# Substitutions in a minibinder against a GIY-YIG domain-containing protein

The target is a GIY-YIG domain-containing protein from a Marinimicrobia bacterium.

Target sequence: MNSWFVYLLVTEEGQTYVGATVDPDRRLRQHNGLIVGGARATAARVGQGLVWRRMCYVSGFPDNHAALQFEWRWKSLSRKKDLQGLDPVSRRMEALQQLLALDRPTSRAEPYSSYEGEGPVVHWE

Starting binder sequence: NRAELLAKFEAYKARLLYLREVYGVPEKFILRYLRRATRALERGSDSFVRGPGSSDDSDDRDQ

Modelled complex:
């Protein structure tokens, strides 16, 4: 059984990246180009001399589908027009707050109350 | 023009405080962003005030 996490990375210039993984520490090394397997957009920032740091991650998902639905909705909410005036970090944080206030990430998802345990839990650092 | 730049800087600082106080963003990120904005202000730049930028910087399809 693998635990899935949805995470937020930031750079010192305020760029952001949201992803999902079973191994947040290994995934962070991939994004920073320390091992193979990073994403194109995160690699581009590393090429500019920037460093990705994990600001937070979310746990408590029953399976990878639940985590991926949460990740998708976090990205979707981040793009809403009511947040367009905010800097990228503020958009991600407001989107996360809105997402946690819902009863489920998408209309077709299981509600958080159906998860064994306490549902989605945010961990800082 | 200078007064406008300072007003934008103060608004950005208030946003950083909101990130810390309301969302709980760790102080180390707040201080890093504040230092960056202060340097920009000293150069006469409002680069700390960004439009929507890329909110989804990447697609995980590479994995």
């Amino acid at each position: 059984m693998n635990s899935w996490f949805v995470y937020l990375l930031v750079t010192e210039e305020g760029q952001t990246y949201v992803g999902a993984t079973v191994d947040p520490d290994r995934r962070l090394r991939q994004h920073n180009g320390l091992i193979v397997g990073g994403a194109r957009a995160t690699a581009a920032r590393v090429g500019q001399g920037l460093v990705w740091r994990r600001m937070c991650y979310v746990s408590g998902f029953p399976d990878n589908h639940a985590a991926l639905q949460f990740e998708w909705r976090w990205k979707s909410l981040s793009r809403k027009k009511d947040l367009q005036g905010l800097d990228p970090v503020s958009r991600r944080m407001e989107a996360l707050q809105q997402l946690l206030a819902l009863d489920r990430p998408t209309s077709r998802a299981e509600p958080y109350s159906s998860y064994e345990g306490e549902g989605p839990v945010v961990h800082w650092e | 023009n200078r007064a406008e730049l300072l007003a934008k800087f103060e608004a950005y600082k208030a946003r950083l405080l909101y990130l810390r106080e309301v969302y709980g963003v760790p102080e180390k990120f707040i201080l890093r962003y504040l230092r960056r904005a202060t340097r920009a202000l000293e150069r006469g730049s409002d680069s700390f005030v960004r439009g929507p930028g890329s909110s989804d910087d990447s697609d995980d399809r590479d994995q």

All structures and binding effects described here are computed predictions, and none has been measured.

1. Predicted affinity for the F29S variant falls sharply from that of the starting design. F29, in the binder's second helix, rests against V10, R53 and M55 on the target's strands. With serine there, the model finds no reliable bound arrangement, probably because a small polar side chain cannot cover the surface that the phenyl ring did. F29 stays.

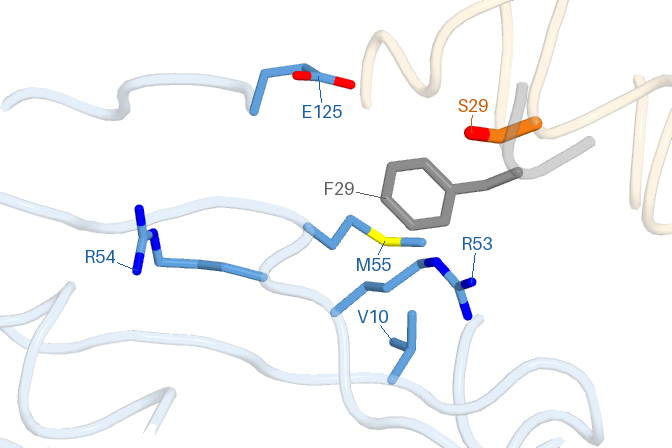
F29S is laid onto the earlier pose near target V10, R53 and M55, with the old side chain in gray, the new one in orange and target residues in blue. Throughout, dashed lines are the polar contacts of just the one model drawn; a bond that most other predictions lack is treated as absent in the text.

2. Versus the best design so far, the Q63A variant is probably about as good a binder. The binder's terminal glutamine only grazes target R27, and alanine only grazes target W4. Neither offers much to the interface, and small contact changes elsewhere make little net difference. The starting design is kept.

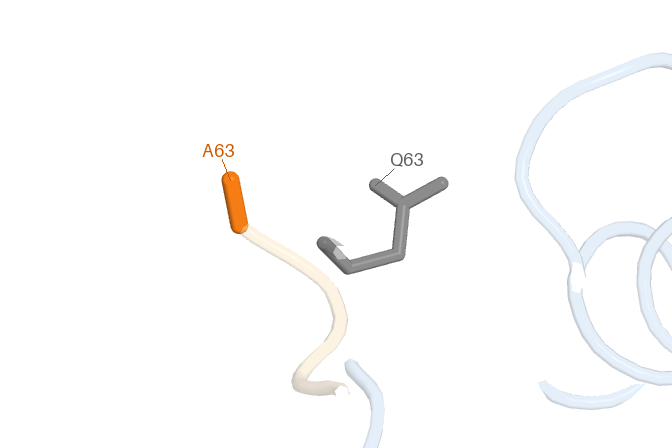
Q63A is shown with the old binder laid onto the new pose and no target residue near enough to draw.

3. The G24I variant, built from the same design, is predicted to be a far weaker binder. G24 lies in the loop after the binder's first helix and just brushes target W124, yet isoleucine leaves the binder without a convincing placement. So slight a contact does not explain the loss. Glycine can adopt backbone angles that are difficult for a β-branched residue, and the loop may need them to turn. G24 is retained.

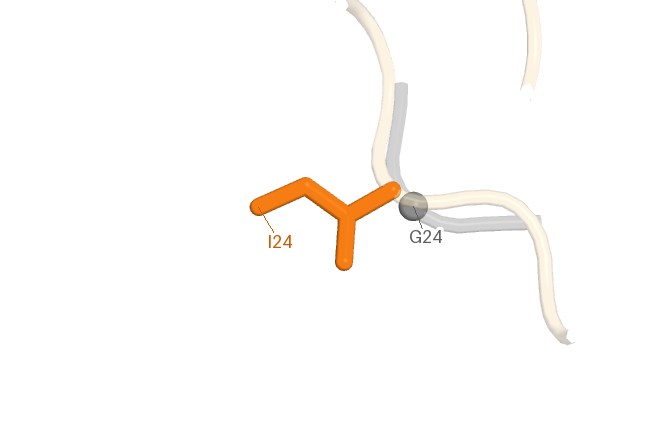
G24I is shown with no target residue within drawing range.

4. In terms of predicted binding, S55D leaves the binder about on par with the best design so far. S55, in the fourth helix, lightly touches target T16, R79 and R92, whereas aspartate forms a salt bridge with target R91. Binder D57 and D62 gain bridges to target R92 and R27, respectively, while binder D56 loses its bridge to R92. Ion pairs in this region seem to bring little net benefit, and the substitution is not adopted.

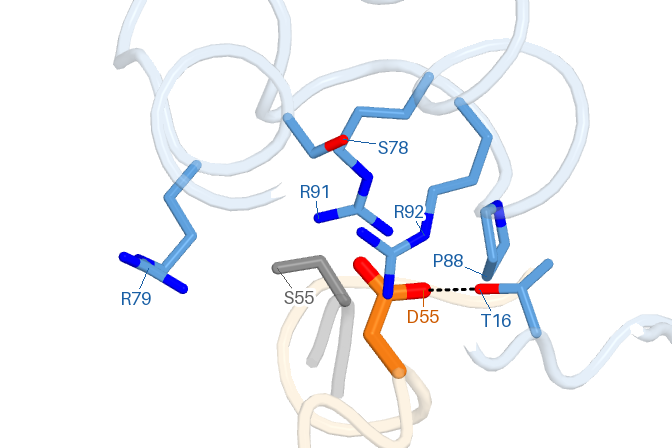
S55D is shown with target T16, R79, R91 and R92.

5. Predicted affinity for the variant combining R32M and D56N goes up. In the second helix, R32 lies against target E12 and R53, placing its positive charge near that of R53. Methionine keeps both contacts without the repulsion. In the fourth helix, D56 contacts target K75 and forms salt bridges with target R79 and R92, whereas asparagine merely skims target T16. A close approach of like charges between binder D60 and target E71 also disappears. Relief of repulsion is a plausible cause of the gain, but neither substitution is tested alone. Both are carried forward.

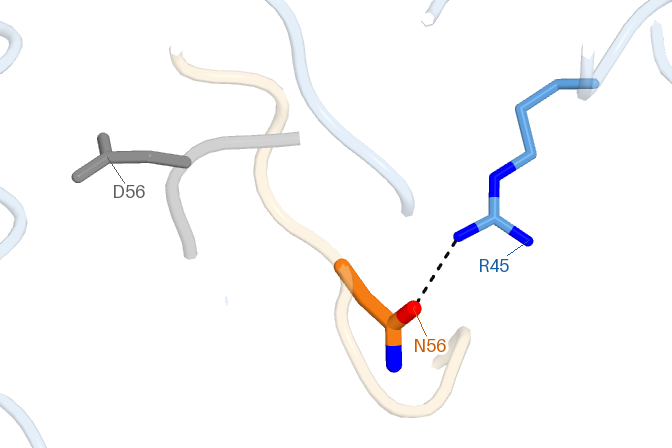
D56N is shown near target R45, with the old binder laid onto the new pose.

6. Versus this new best design, the variant with R15T and V25G is predicted to bind far more weakly. R15, in the first helix, contacts target S90, and the loop residue V25 sits against target M55, M93 and W124. After the substitutions, no dependable complex emerges. Glycine removes a side chain from a hydrophobic patch and threonine has much less reach than arginine, so either or both could be responsible. Neither is kept.

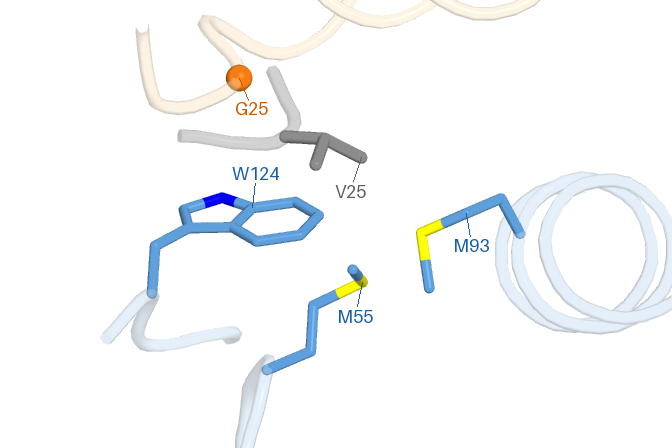
V25G is laid onto the earlier pose beside target M55, M93 and W124.

7. The L19F variant, built from the best design so far, is modelled as the stronger binder. Leucine and phenylalanine at this first-helix position both meet S90 and M93 on a target helix. The larger ring probably fills the space against them more fully. Elsewhere, binder R15 gains a hydrogen bond to target S90 and binder P52 gains contact with target Q15, which may also help. L19F is carried forward with R32M and D56N.

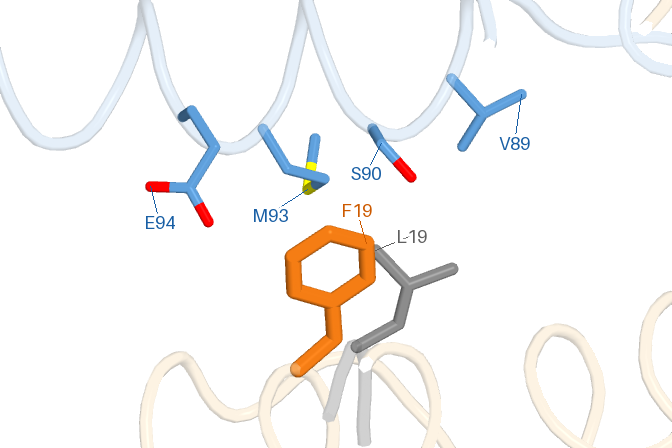
L19F is shown with target V89, S90, M93 and E94.

8. In terms of predicted binding, Y12R and R50Y together make the binder far inferior to the best design so far. Y12, in the first helix, hardly reaches target D87, but arginine forms a salt bridge with it. Position 50, in the third helix, only brushes target D87 and P88 with either side chain. The binder shifts: its R15 loses the bridge to D87, and its Y33 and P52 lose contact with target G14 and E13, respectively. The new arginine may compete with R15, although an effect of R50Y cannot be excluded. Both are dropped.

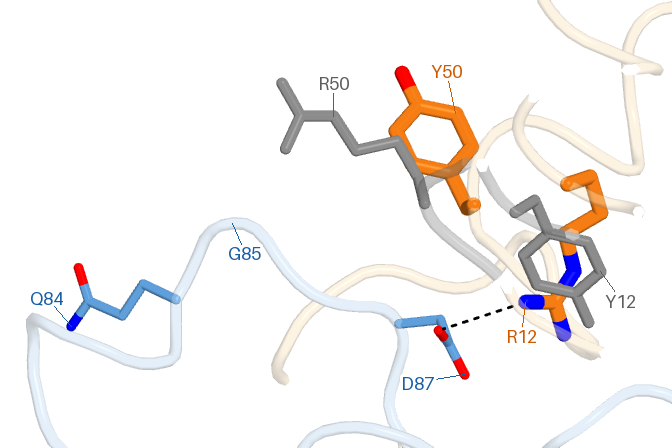
Y12R and R50Y are shown with target Q84, G85 and D87.

9. Predicted affinity for the Q63Y variant stays about the same. Neither glutamine nor tyrosine holds a steady contact with the target from the binder's C terminus. An aromatic ring presumably adds little without a surface to lie against, and Q63 stays.

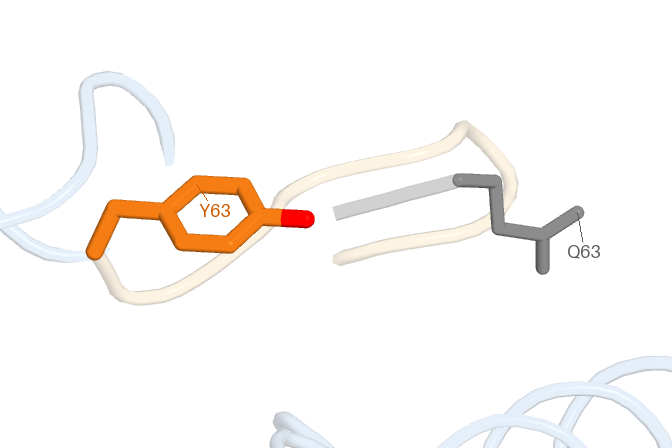
Q63Y is shown with the old binder laid onto the new pose and no target residue close enough to include.

10. Versus the best design so far, the variant with R15S and V25F is expected to be a much weaker binder. R15 lies along target L86 and S90, with a salt bridge to D87 and a hydrogen bond to S90; serine maintains none of these. V25 contacts target M55 and W124, whereas phenylalanine meets target M93, L96, Q97, L100 and W124 in a different binding pose. The lost polar anchor, the added bulk or both may move the binder, so the ring's wider contacts need not mean a better fit. Neither substitution is kept.

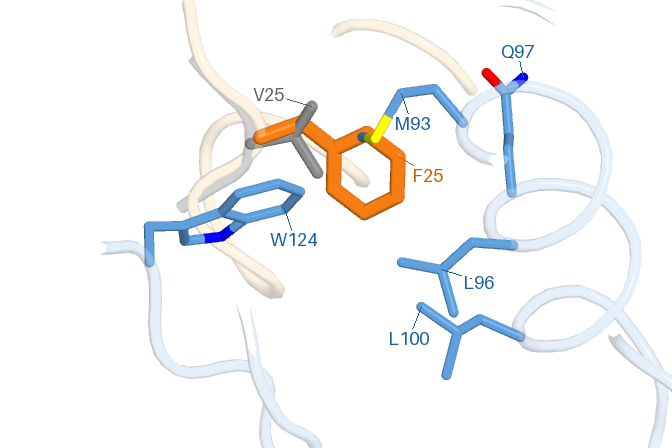
V25F is shown with target M93, L96, Q97, L100 and W124, with the old binder laid onto the new pose.

11. The variant with F19K and F29D, built from the best design so far, is computed to bind far more weakly. F19 covers target S90 and M93, and F29 covers target V10, R53 and M55. With both rings replaced, the binder cannot be placed with confidence. Burying charges against largely nonpolar surfaces is costly, and any attraction between aspartate and target R53 apparently fails to compensate. Both phenylalanines remain.

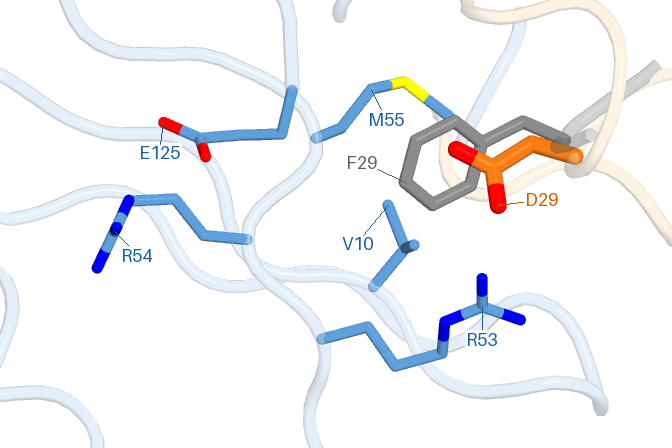
F29D is laid onto the earlier pose near target V10, R53 and M55.

12. In terms of predicted binding, F29H with Q63G makes the binder far inferior to the best design so far. Histidine keeps the contact with target M55 and reaches target E125, but gives up V10 and R53. Binder F19 gains target E94, while binder Y23, V25 and Y33 lose target M93, M55 and G14, respectively. Glycine at the previously unengaged terminus just grazes target Y17. Since position 63 has tolerated other substitutions, the smaller, more polar ring at 29 is the likelier cause. The pair is set aside.

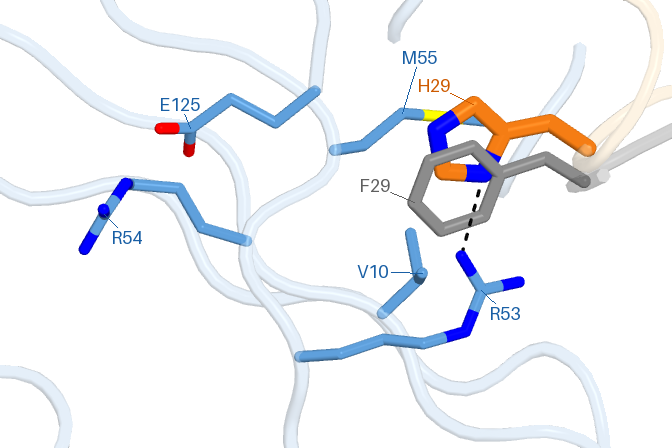
F29H is shown with target V10, R53, M55 and E125.

13. Predicted affinity for the Q63N variant is essentially unchanged. Asparagine keeps the amide on a shorter side chain and, like glutamine, makes no lasting contact with the target. The best design so far stands.

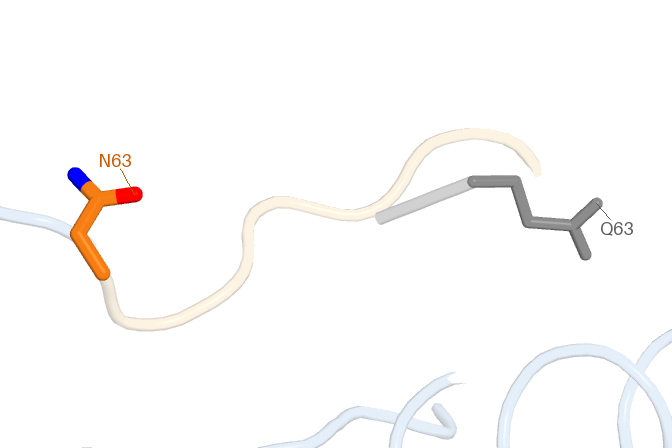
Q63N is shown with the old binder laid onto the new pose and no target residue in drawing range.

14. Versus the best design so far, the F29I variant is predicted to be much the weaker binder. Isoleucine is hydrophobic, yet putting it in place of the ring that meets target V10, R53 and M55 yields no trustworthy complex. Taken with the serine, aspartate and histidine variants, this suggests that the site needs the size and flat shape of phenylalanine as well as its nonpolar character. F29 is retained.

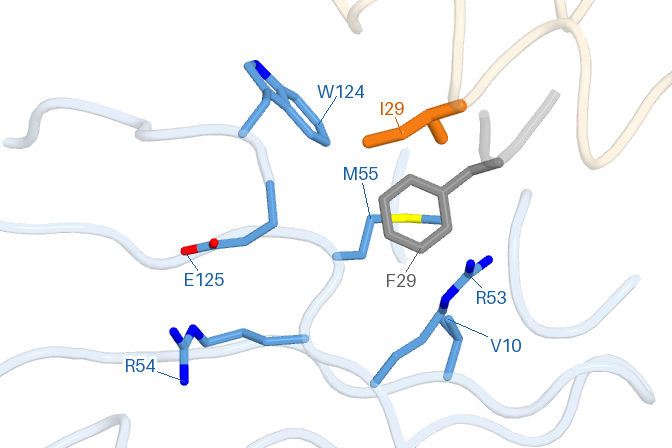
F29I is shown with target V10, R53, M55 and W124.

15. The Q63E variant, built from the best design so far, is modelled as neither appreciably stronger nor weaker. Glutamate adds a negative charge but, like glutamine, finds no steady partner on the target. It is not adopted.

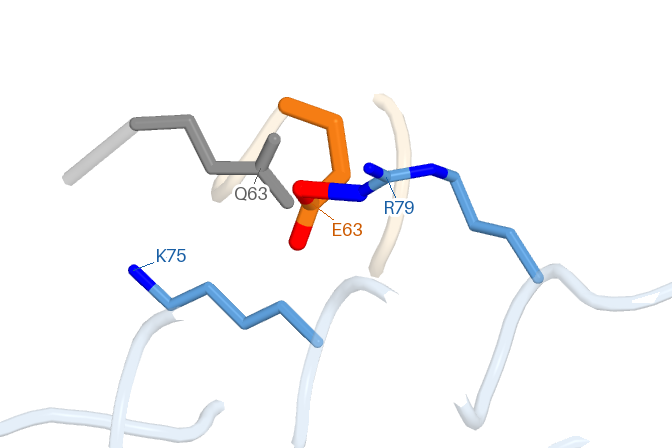
Q63E is shown with target K75 and R79, with the old binder laid onto the new pose.

16. In terms of predicted binding, R36L makes the binder far inferior to the best design so far. R36, in the second helix, lies against target E13 and donates a hydrogen bond to the backbone of target E12. Leucine preserves the E13 contact but cannot make that bond, which probably helps hold the helix against this target loop. Binder V25 also loses contact with target M55, and a new salt bridge from binder D59 to target R92 does not make up the difference. R36 stays.

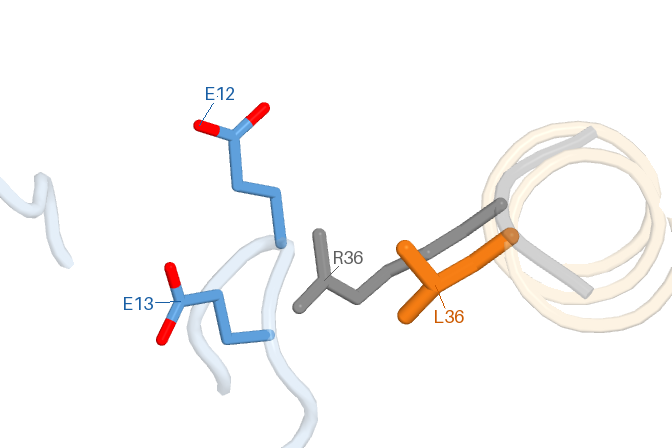
R36L is shown with target E12 and E13.

The best design overall is variant 7, which carries L19F, R32M and D56N. It is predicted to bind far better than the starting design, and its interface is modelled with confidence.

Final binder sequence: NRAELLAKFEAYKARLLYFREVYGVPEKFILMYLRRATRALERGSDSFVRGPGSSNDSDDRDQ

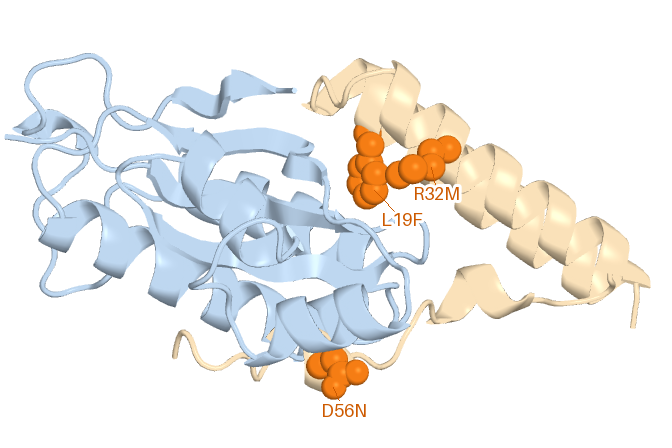
The final complex is shown with the target in pale blue, the binder in pale orange and the side chains that differ from the start as orange spheres.

For this target, the predictions favor a hydrophobic center built from the binder's first two helices and the loop between them. Phenylalanine is preferred at position 29, against target V10, R53 and M55, and at position 19, against target S90 and M93. In the loop, they favor glycine at 24 and probably a compact nonpolar residue at 25, facing target M55 and W124. Binder Y23, P26, Y33 and P52 also contribute contacts, although no variant tests them.

Around this center, the predictions favor arginine at 36, bonded to the backbone of target E12. Paired substitutions give less direct support to arginine at 15, which engages target D87 and S90, and to an uncharged side chain such as methionine at 32, near target R53. They argue against small, polar or β-branched replacements for F29, charges in the hydrophobic center, and changes that gain a local contact while displacing the binder. Little is expected from adding a salt bridge at position 55 or from varying position 63.